A nanobody against the KH domain of ribosomal protein uS3

An isoleucine at the end of a helix, just before a glycine-rich loop, is the landmark of this site. The target is the type-2 KH domain of small ribosomal subunit protein uS3 from Bacteroides thetaiotaomicron. Every structure and outcome here comes from computation, not experiment.

Target: IRKYLNARLAKASVSRIVIERTLKLVTITVCTARPGIIIGKGGQEVDKLKEELKKVTDKDIQINIFEVK

Starting nanobody: EVQLVESGGGLVQPGGSLRLSCAASGFTVSNYDMAWFRQAPGKEREGVSGIWPRVRLTYYADSVKGRFTISSDNAKNTVYLQMNSLRPEDTAVYYCARFAKGGDVDDMEGSMDYWGKGTLVTVSS

This is the structural model for those sequences.
């Protein structure tokens, strides 16, 4: 998951990715200066990210984006 | 008719907590992306947090990260903002808003099609 996220989000100026796992949930926290690049116009990049993450895990996925200056 | 009604604002001491509610009508909250904004006196309105339920994504501005939590309750058709460790600089009118489809997340305020009336939060000793 981390290797995929690093590659997928490389252009978003990500300073930190924290991955926390429980039995049924993976929580991914992304600290970025460019949240718009991750989310995309109309949410389209978010839709793509959702589809790709479902390929690598059967757990529920929560994504938190923290904007950093 | 789409309506957003905020509640839960009030006066609180520094270090305190409040939970804001945004009751939605005219649409199903789980089908739309939602955000909280705030506007302090004499300042521009700023985005605070956002929620994208279909992809289970949340967003937090730098000034509130680690202190505020956005969530939703689909059974009540309501979005919440849990505000902890409140500071005087959090004093503002807080607004709930809904993302228009095709909105630009680099311009969150310009991407909203419906706004609530706002609820006042005052953090003061």
């Amino acid at each position: 998951i981390r290797k995929y996220l690093n590659a997928r989000l490389a252009k978003a100026s990500v300073s930190r990715i924290v991955i926390e796992r429980t039995l049924k949930l993976v929580t991914i926290t992304v600290c970025t200066a460019r949240p718009g690049i991750i989310i995309g116009k109309g949410g389209q990049e978010v839709d793509k990210l959702k589809e790709e993450l479902k390929k690598v895990t059967d757990k529920d996925i929560q994504i938190n984006i923290f904007e950093v200056k | 008719e789409v309506q957003l009604v905020e509640s839960g604002g009030g006066l609180v001491q520094p270090g305190g907590s409040l939970r804001l509610s945004c009751a939605a009508s005219g649409f199903t909250v789980s089908n739309y992306d939602m955000a909280w904004f705030r506007q302090a006196p004499g300042k521009e309105r700023e985005g605070v947090s956002g929620i994208w339920p279909r992809v289970r994504l949340t967003y937090y501005a730098d000034s509130v990260k680690g202190r505020f939590t956005i969530s939703s309750d689909n059974a009540k058709n309501t979005v919440y903002l849990q505000m902890n460790s409140l500071r005087p600089e959090d004093t503002a009118v807080y607004y709930c808003a809904r993302f228009a489809k095709g909105g630009d997340v680099d311009d969150m305020e310009g991407s909203m099609d419906y706004w609530g009336k706002g609820t006042l939060v005052t953090v003061s000793s």

Numbering is sequential along each chain, not by an antibody scheme. The binder's CDR2 and adjoining framework pair with the target strand from I63 to E67, while CDR3 lies against the landmark I39 and the neighboring loop. Each mutation is made in the binder and judged against the parent sequence, the best design so far.

What does R56S do in CDR2, beside the target strand?

Prediction: It scores below the parent sequence. Arginine packs against target I61 and hydrogen-bonds to its backbone. Serine keeps the backbone bonds to Q62 and I63 but trades the I61 contacts for a hydrogen bond to K50. Binder R54 gains a salt bridge to target D47, and binder Y59 reaches I65, yet these apparently do not compensate here.

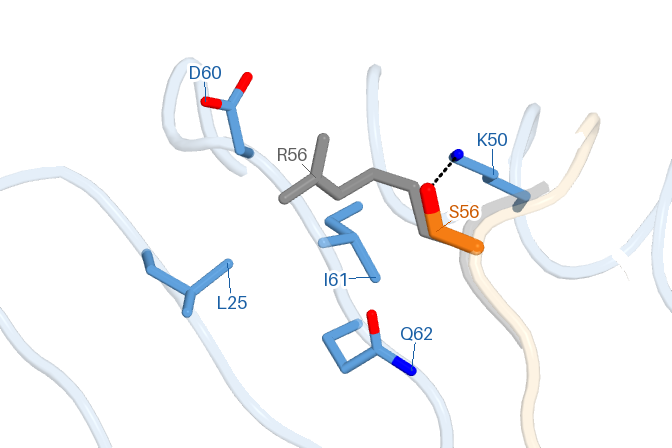
R56S near target K50, I61 and Q62, with the old side chain gray, the new one orange and target residues blue. Here and below, any dashes link polar atoms that lie close in one sampled model; some don't hold up in repeat predictions, and the text doesn't count them.

How does Y59P, at the end of CDR2, fare?

Prediction: It is severely damaging, and the model cannot place the binder with confidence. Tyrosine rests on target P35 and E67 and hydrogen-bonds to E67. Proline lacks the aromatic ring and hydroxyl, and may also distort the paired strand.

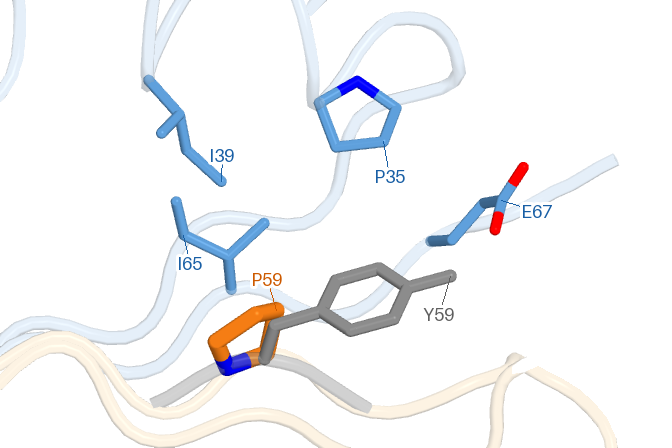
Y59P laid onto the parent's pose, with target P35, I39, I65 and E67.

What happens with R56Y in CDR2?

Prediction: The modelled interaction gets much weaker, with no reliable pose to inspect. A rigid ring may fit poorly where the flexible arginine reaches target I61.

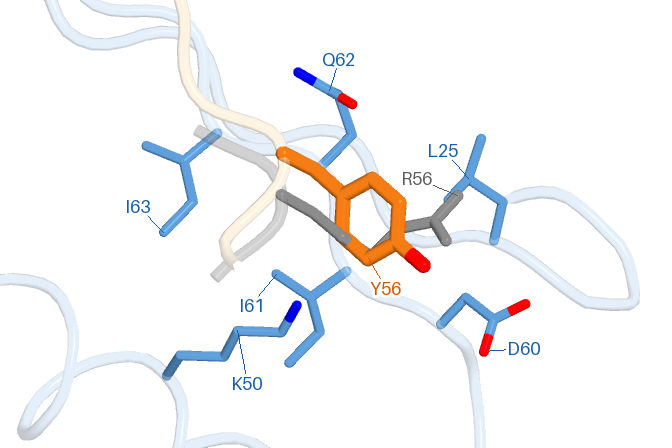
R56Y with target K50, D60, I61, Q62 and I63.

What is the effect of R54G, earlier in CDR2?

Prediction: It greatly destabilizes the complex and leaves the binder's position uncertain. R54's backbone hydrogen bond to target K50 does not explain this, since glycine could make it too. Glycine may loosen the loop, or the positive charge may matter near target D47.

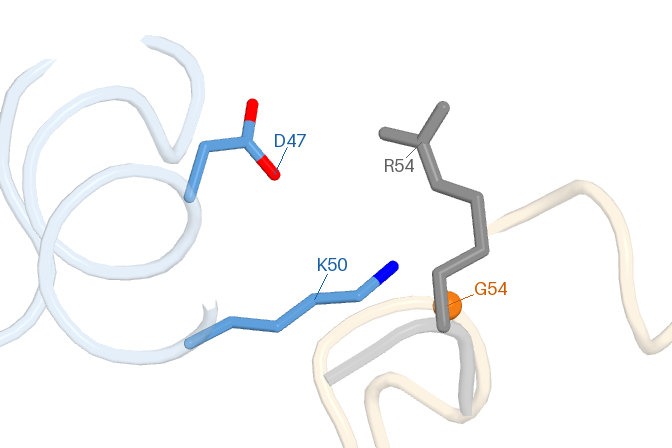
R54G laid onto the parent's pose, with target D47 and K50.

How does Y59V in CDR2 compare?

Prediction: It scores far below the parent sequence and has no dependable pose. Valine suits a strand, so backbone distortion is an unlikely explanation for both mutants at this position. What they share is the loss of the ring and hydroxyl that meet target P35 and E67.

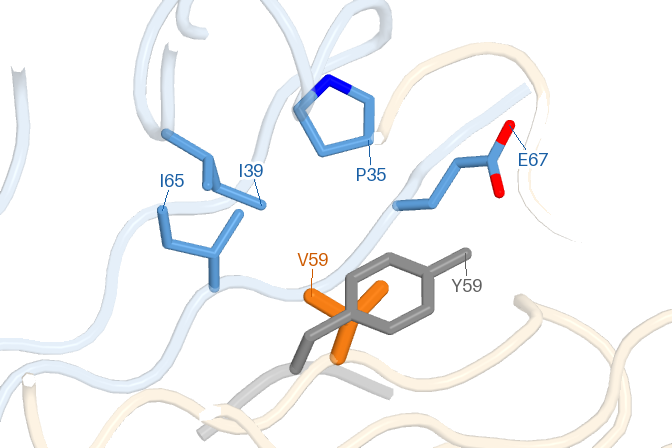
Y59V with target P35, I39, I65 and E67.

What follows from G103S in CDR3?

Prediction: Predicted affinity is lower, and the binding mode becomes uncertain. G103 shares a backbone hydrogen bond with target G42. That close approach may require a conformation that glycine adopts more easily than serine.

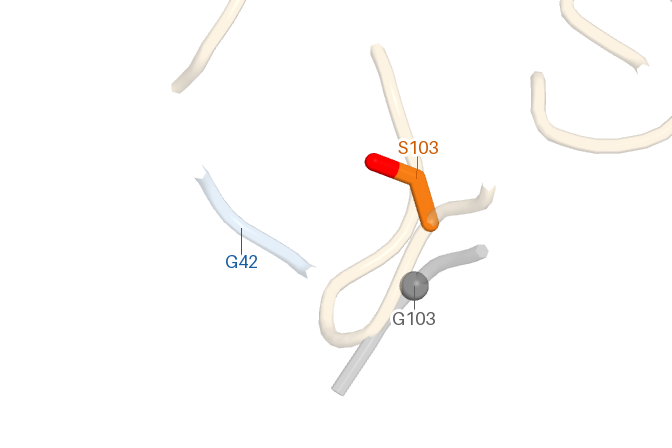
G103S with target G42.

What does V55R do where CDR2 faces a target helix?

Prediction: It stabilizes the complex. Valine packs against target V46 and K50. Arginine instead lies along G43 and D47, hydrogen-bonds to the backbone of G42 and G43, and forms a salt bridge with D47, while its own backbone bonds to K50. The longer reach plausibly helps. Elsewhere, binder Y59 gains contact with I65 and binder V105 leaves G36. V55R joins the parent sequence.

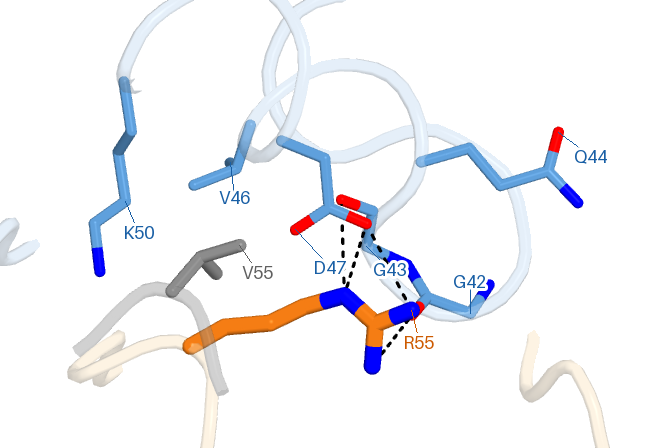
V55R with target G42, G43, V46, D47 and K50.

How does W52H in CDR2 fare?

Prediction: The modelled interaction gets far weaker, and no trustworthy pose emerges. Tryptophan covers target I39 with a broad, largely nonpolar ring. The smaller, more polar histidine probably covers it poorly.

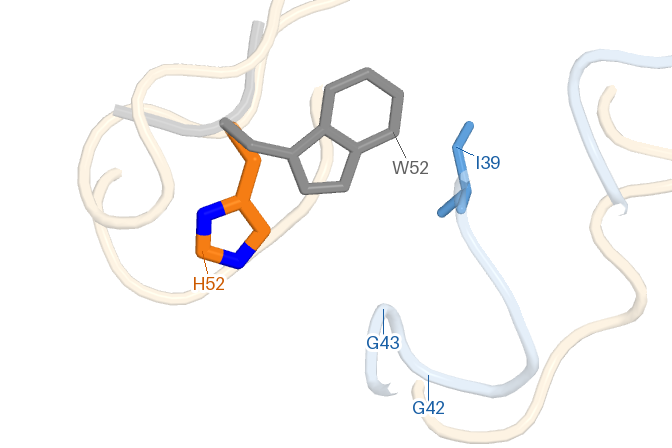
W52H with target I39, G42 and G43.

What comes of V105I in CDR3?

Prediction: It is tolerated, with essentially no change. Valine packs on target I39, and isoleucine keeps that contact while also reaching G36. The extra carbon seems to fit without benefit, so valine stays.

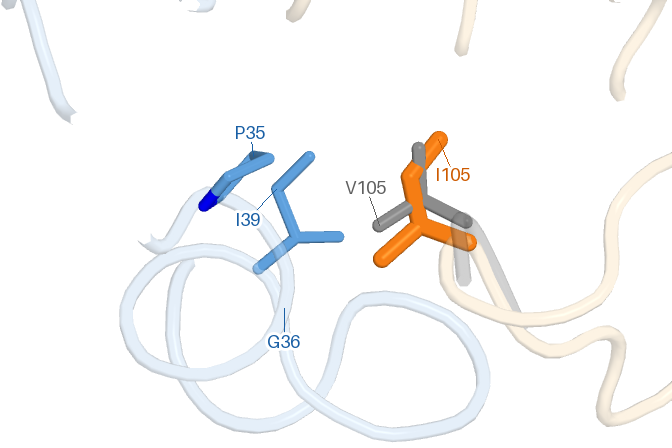
V105I with target P35, G36 and I39.

What happens with G102S in CDR3?

Prediction: It is damaging. Glycine only grazes target K41 and G42, and serine makes no lasting contact. Binder V105 regains G36, but binder W52 loses I39 and binder D62 loses K69. These distant changes suggest that the loop's shape influences how the whole binder sits.

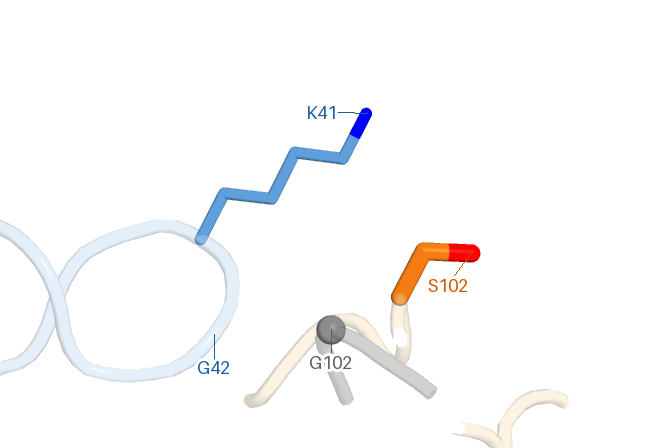
G102S with target K41 and G42.

What is the effect of A100R, near the start of CDR3?

Prediction: It is advantageous. Neither alanine nor arginine touches the target consistently, so the contacts do not explain the gain. An effect on loop conformation or overall charge is possible. The parent sequence becomes V55R/A100R.

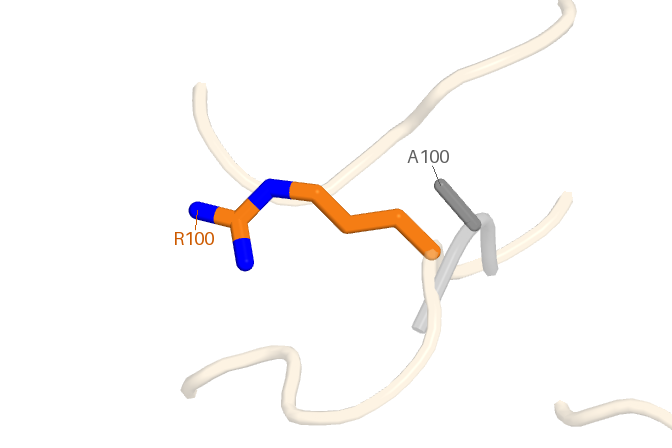
A100R, with no target residue close enough to be drawn.

What does R56S in CDR2 do on this background?

Prediction: It scores about level with the parent sequence. Arginine now packs along target D60, I61 and Q62 and forms a salt bridge with D60. Serine gives up D60 and I61 but keeps the Q62 packing and the backbone bonds to Q62 and I63. The earlier penalty thus seems to depend on the background, although V55R and A100R cannot be separated as causes. R56 is retained.

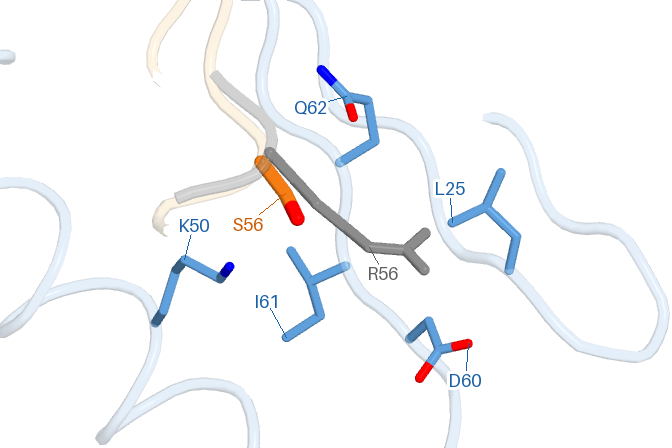
R56S with target K50, D60, I61 and Q62.

How does D104S in CDR3 compare?

Prediction: Predicted affinity is about unchanged. Aspartate only brushes target K41, and serine makes no steady contact, so these opposite charges appear to contribute little. Binder D106 also loses a hydrogen bond to the backbone of target G36, without evident cost. D104 stays.

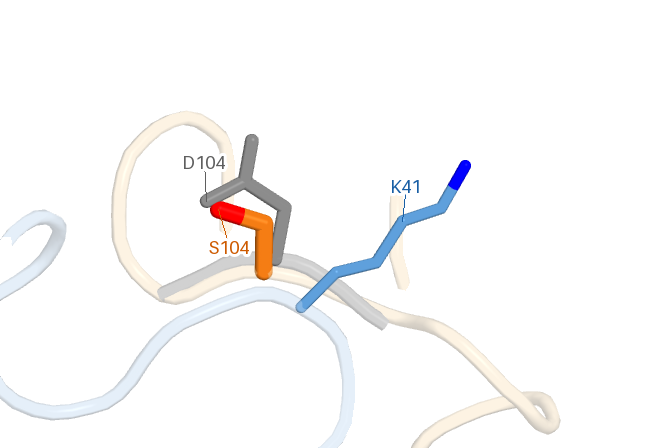
D104S with target K41.

What follows from D106V, further along CDR3?

Prediction: It destabilizes the complex. Aspartate hydrogen-bonds to the backbone of target G36, which valine merely skims. D104S loses that bond harmlessly, so the trouble may lie in setting a nonpolar group beside polar backbone, or in reshaping CDR3.

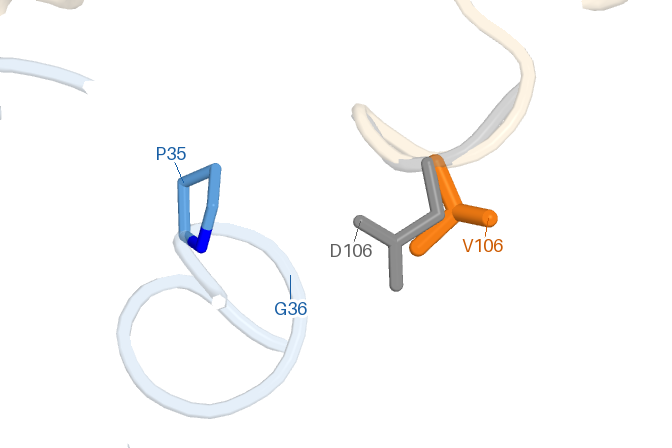
D106V with target P35 and G36.

What about D106L at the same position?

Prediction: It scores far below the parent sequence. Leucine packs against target G36 in place of the hydrogen bond, but binder W52 loses I39, and binder R55 and G103 lose their bonds to target G43 and G42, respectively. The larger nonpolar side chain probably shifts the binder away from the glycine-rich loop.

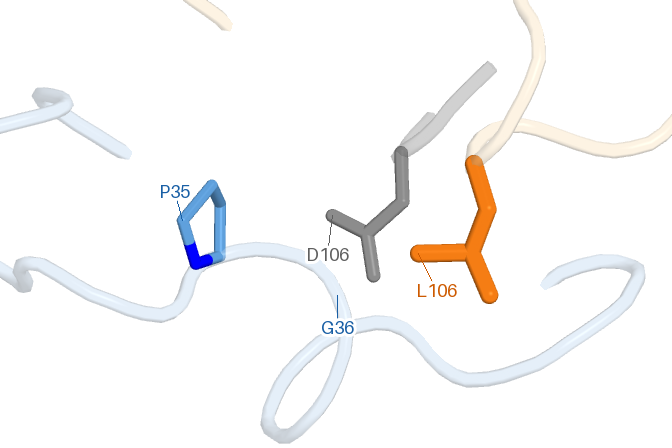
D106L with target P35 and G36.

What does V105F do in CDR3?

Prediction: It is severely damaging. In this parent, valine touches target P35 and I39, and phenylalanine adds G36. However, binder W52 loses I39, binder Y59 loses P35, and binder R55 loses its bond to G43. The spot seems roomy enough for isoleucine, whereas an aromatic ring displaces its neighbors.

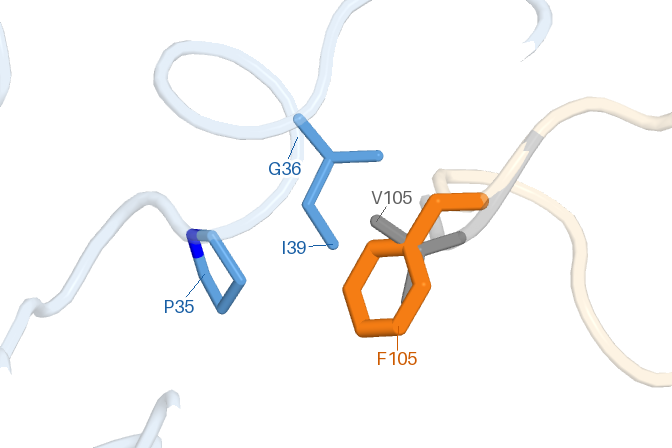
V105F with target P35, G36 and I39.

How does R55L in CDR2 fare?

Prediction: The modelled interaction gets stronger. Leucine gives up arginine's salt bridge and its hydrogen bonds to target G42 and G43, but keeps the G43 and D47 packing and the backbone bond to K50. It also restores contact with V46, while binder R54 takes over the salt bridge to D47. Both arginine and leucine improve on valine, which suggests that reach matters more than charge here. R55L is kept.

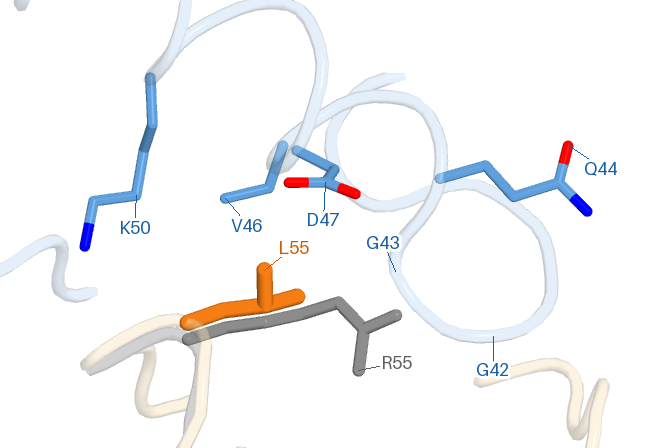
R55L with target G42, G43, V46, D47 and K50.

The best design overall is V55L/A100R relative to the start. It scores far above the starting nanobody, and its interface is predicted with confidence.

Final nanobody: EVQLVESGGGLVQPGGSLRLSCAASGFTVSNYDMAWFRQAPGKEREGVSGIWPRLRLTYYADSVKGRFTISSDNAKNTVYLQMNSLRPEDTAVYYCARFRKGGDVDDMEGSMDYWGKGTLVTVSS

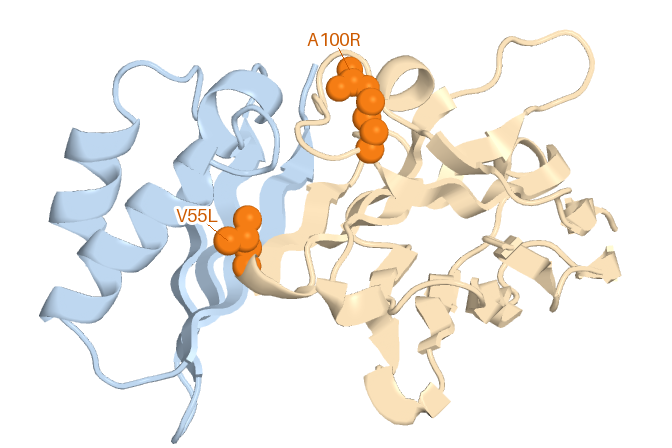
The final complex, with the target pale blue, the binder pale orange and the side chains that differ from the start as orange spheres.

The predictions favor a binder that pairs with the target strand and covers the nonpolar surface around I39. Binder R56, T58, Y60 and D62 supply the backbone pairing, and L57 packs against target I39, V46, I63 and I65, although of these only R56 is mutated here. Large aromatics are preferred at binder positions 52 and 59, with tryptophan over target I39 and tyrosine against P35 and E67. Leucine is the best residue tried at 55, beside an arginine at 54 that can pair with target D47. Position 56 takes arginine, or serine in the V55R/A100R background.

In CDR3, the predictions favor glycine at 102 and 103, valine or isoleucine at 105, aspartate at 106 and, for unexplained reasons, arginine at 100. Position 104 accepts serine. They weigh against shrinking W52 or Y59, glycine at 54, tyrosine at 56, phenylalanine at 105 and nonpolar replacements at 106.